# Mutating a minibinder against a thioredoxin domain

The target is a thioredoxin domain-containing protein from Boletales.

Target sequence: MPFNPIDDAQDFTRIINSGKTVLIDFHAEWSGLCRSTSQQFSELSDTFVRIGVDFYRVNVDELEDVVMEADVRVVPTYMVFKDGKKVGHATGVDGLSLHKLMGSYMTGCEVVA

Starting binder sequence: SKKLVTISYDGAEVSFNVDTDKDMAYLFSLDIEKTGQRIFGAVEVDEDTGELDLRVLSQSNKNGTPVTADDLDMKVEDQ

Backbone model:
Amino acid sequence: MPFNPIDDAQDFTRIINSGKTVLIDFHAEWSGLCRSTSQQFSELSDTFVRIGVDFYRVNVDELEDVVMEADVRVVPTYMVFKDGKKVGHATGVDGLSLHKLMGSYMTGCEVVA
Amino acid sequence: SKKLVTISYDGAEVSFNVDTDKDMAYLFSLDIEKTGQRIFGAVEVDEDTGELDLRVLSQSNKNGTPVTADDLDMKVEDQ
């Protein structure tokens, strides 16, 4: 599985400043909504792992300070970080929103052929 | 539909909008000035009943007396 849990706020800070593009899935175990999206997310992540995006998860029940610092207001929320900065996010459950987030990241990193 | 949800406890309150047509859970924090405590919680629409379900996720004084959803007051207003 490409998802690594983030276990504390120090790890969160280190990860978003790693120099890599990082996608973080903010989720809750008690929400059926978060459970229903995991298959769609796994399918999309295979594409983006091939381009070097690292994937992590934050359990909102365990890391409330991180959740508040990142200004996460709803679950599920997917956020993309680069160099310590949020560069995009998507909220809710449909795969279209997550797909648009990933497409926007790729568009913002234009490749000159 | 759009609702305005207000959560209150021990003299503190927080308000936020909830769209009951969307499948998401809404996170909130309630900062209690007189004690310096923070309550972290969530509101989610119960898909079977359409009612809002309130949870307490954590509290800043983790070793103190637990605060539960029953201790909080939730007011819901149509938009």

All structures and binding effects described here are computed predictions, and none has been measured.

## Round 1

Q: The binder's loop residue Met24 touches target Val74, while its strand residues Ala25 and Leu57 meet target Trp30. What follows from mutating methionine 24 to lysine, alanine 25 to phenylalanine and leucine 57 to phenylalanine?

A: Predicted binding is greatly reduced, with no reliable pose, so the starting sequence remains the working design. Ala25 forms a backbone hydrogen bond with target Val75, and a ring may not fit so close in.

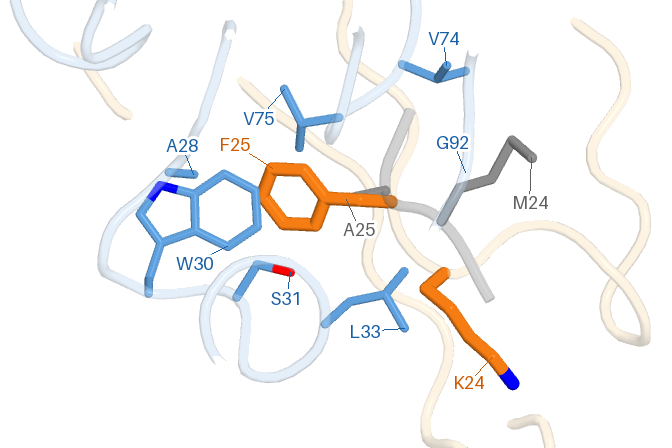
Alanine 25 to phenylalanine and methionine 24 to lysine, overlaid on the earlier pose, with old side chains gray, new ones orange and target residues, including Trp30 and Val74, blue. Here and below, any dashes link polar atoms that lie close in one sampled model; the description keeps to bonds found in a majority of the models.

## Round 2

Q: On the binder's strands, Ala25 and Ala42 touch target Trp30, and Arg38 touches target Met68. How do alanine 25 to arginine, arginine 38 to alanine and alanine 42 to valine fare?

A: The set is computed to be strongly unfavorable and yields no dependable complex. Larger side chains may crowd Trp30, though no mutation is tested alone.

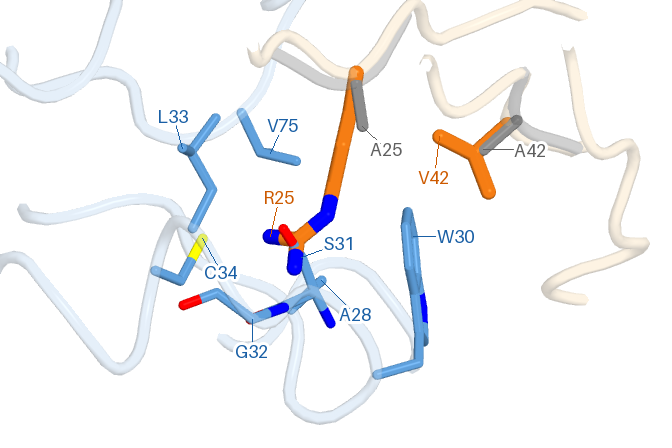
Alanine 25 to arginine and alanine 42 to valine, overlaid on the earlier pose near target Trp30 and Val75.

## Round 3

Q: Arg55 and Leu57, on binder strand 5, both rest against target Trp30. What happens with arginine 55 to glutamine and leucine 57 to glutamine?

A: Predicted binding is sharply reduced, and the binder's placement becomes uncertain. Two polar amides probably cover the tryptophan ring poorly.

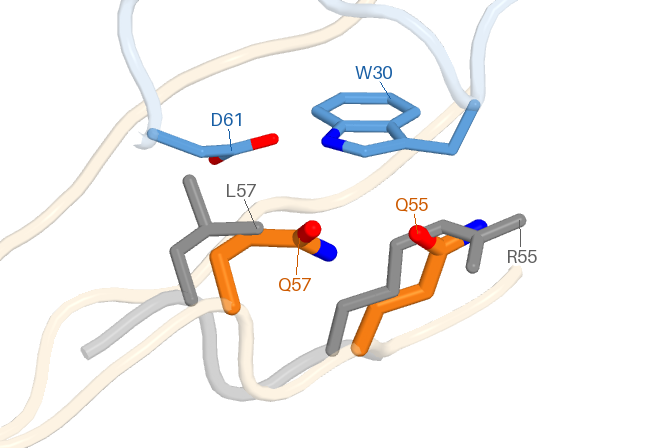
Leucine 57 to glutamine and arginine 55 to glutamine, beside target Trp30 and Asp61.

## Round 4

Q: Tyr26 on binder strand 3 touches target Val74, and Phe40 on strand 4 meets the target helix at Glu64, Val67 and Met68. What about tyrosine 26 to methionine with phenylalanine 40 to glutamine?

A: The pair is computed to be very unfavorable, leaving no trustworthy pose. Losing both rings likely removes too much nonpolar packing.

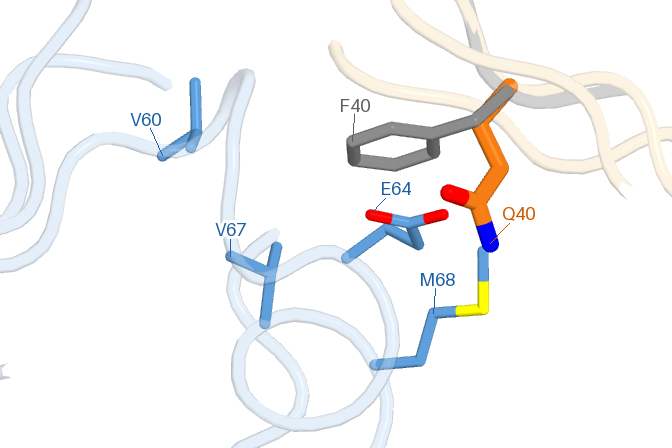
Phenylalanine 40 to glutamine, overlaid on the earlier pose near target Glu64, Val67 and Met68.

## Round 5

Q: Binder strand residue Leu27 sits among target Val60, Val72, Arg73 and Val75. Binder Glu44 hydrogen-bonds to target Ser31, and Leu57 touches target Trp30. What comes of leucine 27 to isoleucine, glutamate 44 to glutamine and leucine 57 to alanine?

A: Predicted binding is much reduced, and no convincing complex emerges. Alanine may be too short to cover Trp30, although the other mutations could contribute.

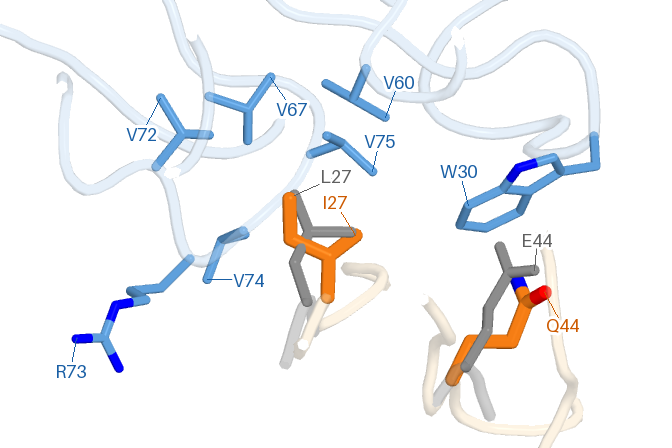
Leucine 27 to isoleucine and glutamate 44 to glutamine, with target Trp30, Val60 and Val75.

## Round 6

Q: Binder loop residue Asp23 touches target Leu33 and Val93, and Leu57 lies against target Trp30. What do aspartate 23 to glutamate and leucine 57 to methionine do?

A: Predicted binding is essentially unchanged, and the working design stays as it is. Met57 reaches target Trp30, Val60 and Asp61, while Glu23 only grazes target Leu33. A gain at one site may offset a loss at the other.

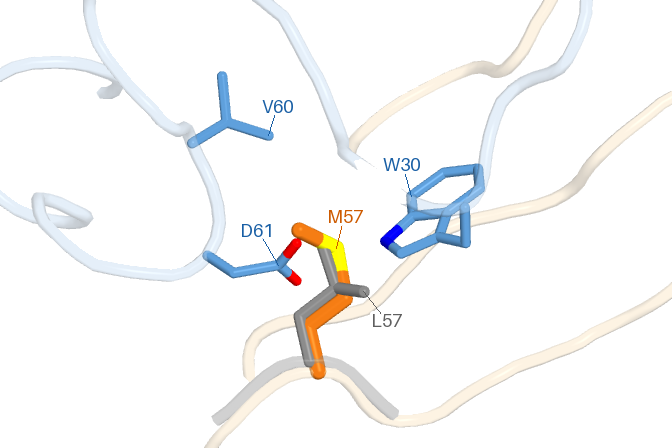
Leucine 57 to methionine, beside target Trp30, Val60 and Asp61.

## Round 7

Q: Ser29 on binder strand 3 just brushes target Met68, and Leu57 contacts target Trp30. How does serine 29 to arginine fare alongside leucine 57 to methionine?

A: Predicted binding is improved, and both mutations enter the working design. Arg29 forms a salt bridge with target Glu64 and lies against target Met68, which binder Arg38 releases. Met57 again spans target Trp30, Val60 and Asp61. The new charge pair plausibly helps, but its share cannot be separated from methionine's wider reach.

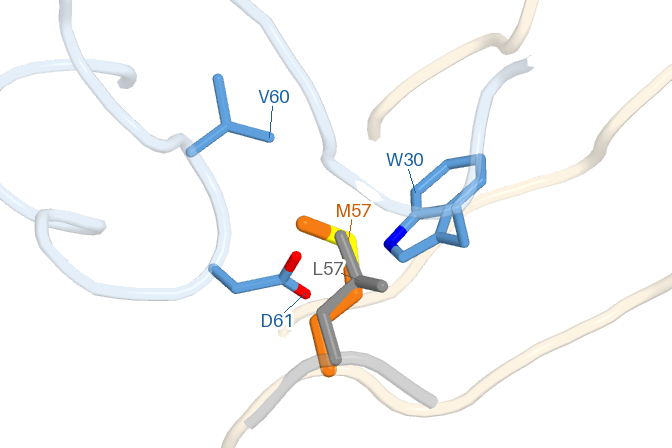
Leucine 57 to methionine, with target Trp30, Val60 and Asp61.

## Round 8

Q: Binder loop residue Met24 now touches target Val74 and Gly92. What is the effect of methionine 24 to valine?

A: This single mutation is computed to be favorable and is carried forward. Val24 contacts target Val74 and Thr91, and neighboring Asp23 gains contact with target Val93. The compact side chain may let the loop settle more snugly.

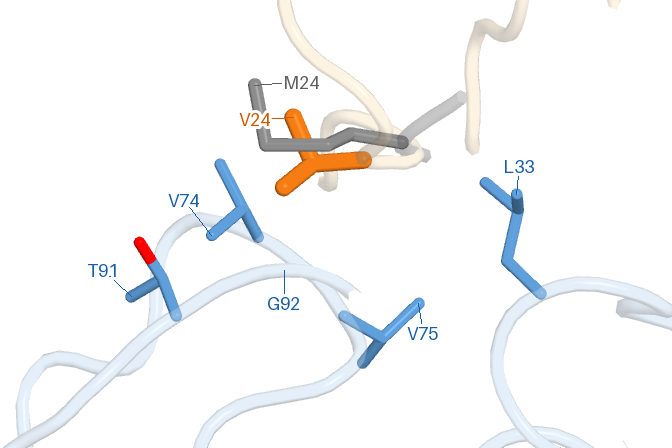
Methionine 24 to valine, near target Val74, Thr91 and Gly92.

## Round 9

Q: Leu4 on binder strand 1 has no lasting target contact, Val24 touches target Val74 and Thr91, and Arg29 engages target Glu64 and Met68. What follows from leucine 4 to lysine, valine 24 to isoleucine and arginine 29 to leucine?

A: Predicted binding is greatly reduced. Leu29 keeps target Met68 but cannot form the salt bridge, Ile24 shifts to target Gly92, and Asp23 loses target Val93. Lys4 still makes no steady contact. The lost charge pair and altered loop packing are both plausible causes.

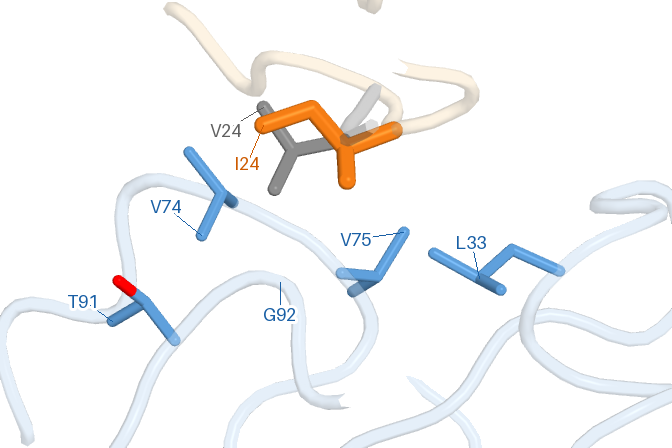
Valine 24 to isoleucine, near target Val74, Thr91 and Gly92.

## Round 10

Q: Binder Asp53, on strand 5, and loop residues Asn61 and Pro66 make no persistent target contact. What happens with aspartate 53 to threonine, asparagine 61 to serine and proline 66 to lysine?

A: Predicted binding is improved, and all three join the working design. The new residues make no persistent contact either, so the contacts do not explain the gain.

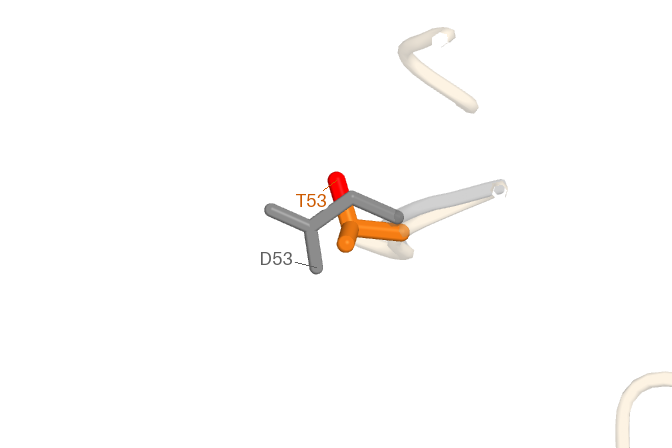
Aspartate 53 to threonine, with no target residue near enough to draw.

## Round 11

Q: Binder Leu27 touches target Val60 and Arg73 through Val75, Phe40 meets target Glu64 and Val67, and Met57 spans target Trp30, Val60 and Asp61. What about leucine 27 to glutamine, phenylalanine 40 to arginine and methionine 57 to asparagine?

A: Together they are computed to be highly unfavorable, and the binder cannot be placed reliably. Polar groups probably suit this largely nonpolar surface poorly.

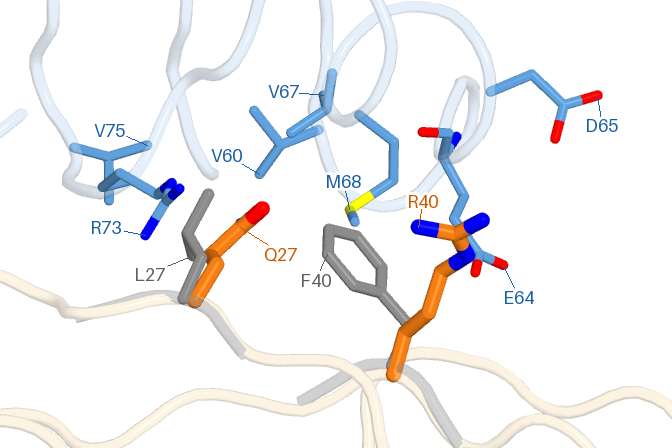
Leucine 27 to glutamine and phenylalanine 40 to arginine, overlaid on the earlier pose near target Val60, Glu64 and Val67.

## Round 12

Q: Binder Leu27 lies against target Val60 and Arg73 through Val75, and Arg55 against target Trp30. How do leucine 27 to isoleucine and arginine 55 to isoleucine fare?

A: Predicted binding is reduced. Ile27 keeps the backbone hydrogen bond to target Arg73 but trades Val74 for Val67. Ile55 still touches target Trp30, while Met57 loses target Val60. Branching near the backbone may disturb the fit at either site.

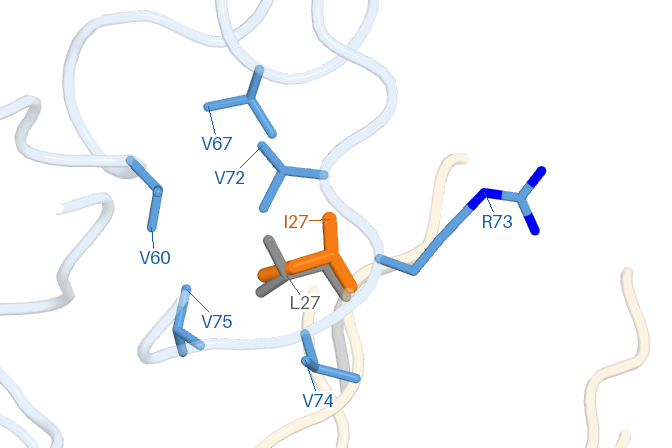
Leucine 27 to isoleucine, among target Val60, Val67, Arg73 and Val75.

## Round 13

Q: Met57 on binder strand 5 contacts target Trp30, Val60 and Asp61. What does methionine 57 to lysine do?

A: On its own, it is computed to be strongly unfavorable. Lys57 retains only Trp30, binder Arg29 and Arg38 lose their salt bridges to target Glu64, and Phe40 loses target Val67. A charge beside nonpolar Val60 on the target seems to unsettle the wider interface.

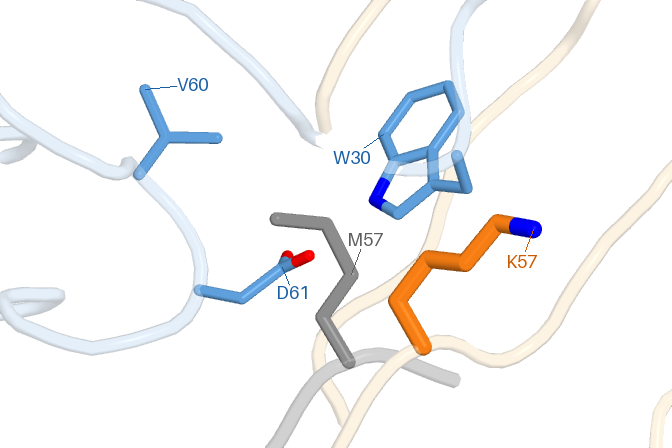
Methionine 57 to lysine, beside target Trp30, Val60 and Asp61.

## Round 14

Q: Binder Asp23 touches target Val93, Phe40 meets target Glu64 and Val67, and Arg55 rests on target Trp30. What comes of aspartate 23 to leucine, phenylalanine 40 to lysine and arginine 55 to aspartate?

A: Predicted binding is sharply reduced. Leu23 keeps Val93, Lys40 forms a salt bridge with Glu64 but loses Val67, and Asp55 leaves Trp30. Other contacts shift, with binder Lys22 gaining a hydrogen bond to target Thr91. The new polar links apparently cannot replace the lost packing.

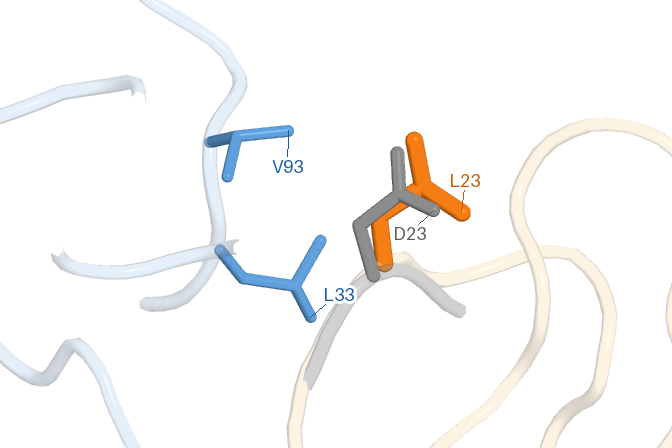
Aspartate 23 to leucine, near target Leu33 and Val93.

## Round 15

Q: Binder Leu27 contacts target Val60 and Arg73 through Val75, while Glu44 and Arg55 now both touch target Trp30. What follows from leucine 27 to phenylalanine, glutamate 44 to tyrosine and arginine 55 to lysine?

A: The combination is computed to be very unfavorable, with no credible pose. The two added rings may be too bulky for these strand positions.

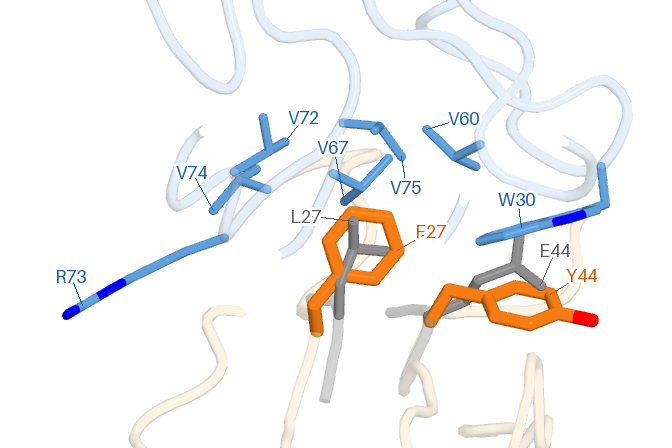
Leucine 27 to phenylalanine and glutamate 44 to tyrosine, with target Trp30, Val60 and Val75.

## Round 16

Q: Glu44 on binder strand 4 lies against target Trp30. What is the effect of glutamate 44 to phenylalanine?

A: Predicted binding is greatly reduced. Phe44 still touches Trp30 and binder Asp23 gains target Leu33, but Leu27 loses target Val74 and Arg29 loses its bridge to target Glu64. The ring may nudge the whole sheet out of position.

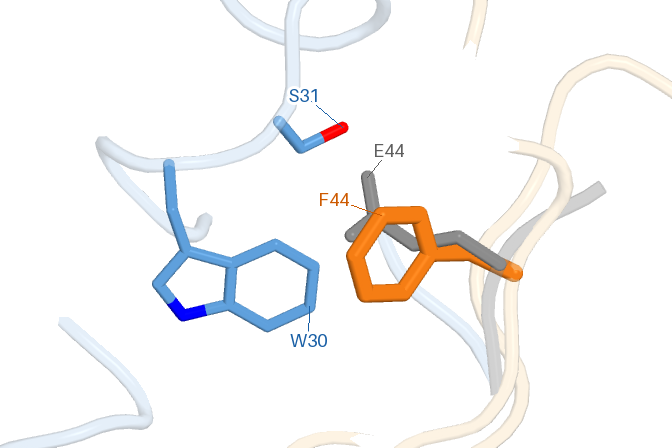
Glutamate 44 to phenylalanine, beside target Trp30 and Ser31.

## Round 17

Q: Binder strand residues Ala42, Glu44 and Arg55 all border target Trp30. How do alanine 42 to glutamate, glutamate 44 to asparagine and arginine 55 to tyrosine fare?

A: They are computed to be highly unfavorable, leaving the pose unresolved. One possible cause is a larger, charged residue at position 42 pressing against the tryptophan.

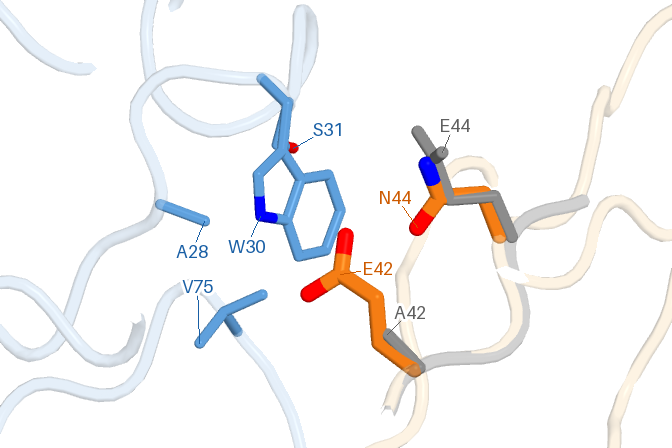
Alanine 42 to glutamate and glutamate 44 to asparagine, overlaid on the earlier pose near target Trp30 and Ser31.

## Round 18

Q: Binder Tyr26 touches target Val74, and Met57 meets target Trp30, Val60 and Asp61. What happens with tyrosine 26 to lysine and methionine 57 to tryptophan?

A: Predicted binding is much reduced, without a reliable complex. Rigid tryptophan may not fit where methionine bends, and lysine may cover Val74 poorly.

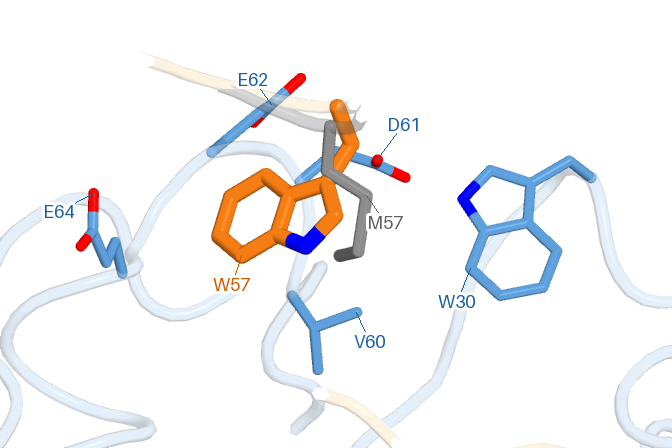
Methionine 57 to tryptophan, overlaid on the earlier pose near target Trp30, Val60 and Asp61.

## The final design

The best design is the working design from round 10, with a confidently modelled interface and predicted binding greatly improved over the start. Its new residues are Val24, Arg29, Thr53, Met57, Ser61 and Lys66.

Final sequence: SKKLVTISYDGAEVSFNVDTDKDVAYLFRLDIEKTGQRIFGAVEVDEDTGELTLRVMSQSSKNGTKVTADDLDMKVEDQ

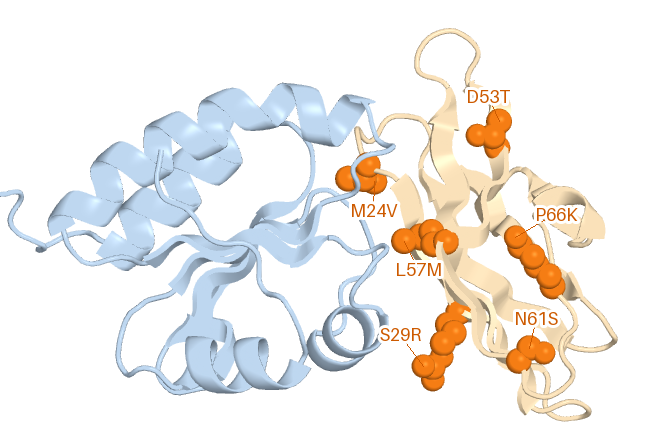
The final complex, with the target pale blue, the binder pale orange and side chains that differ from the start as orange spheres.

## What this target wants

The predictions favor a binder strand whose Ala25 and Leu27 form backbone hydrogen bonds with target Val75 and Arg73, with compact Val24 and aromatic Tyr26 covering target Val74. Around target Trp30, they favor small Ala25 and Ala42, long Glu44 and Arg55, and flexible, nonpolar Met57. At the target helix, binder Phe40 covers Val67, while binder Arg29 and Arg38 pair with Glu64.

The clearest things to avoid in the binder are lysine at 57 and phenylalanine at 44, each computed to be strongly unfavorable alone. Combined mutations also argue, less directly, against enlarging positions 25 and 42, replacing Leu27 or Arg55, making position 40 polar or removing the positive charge at 29.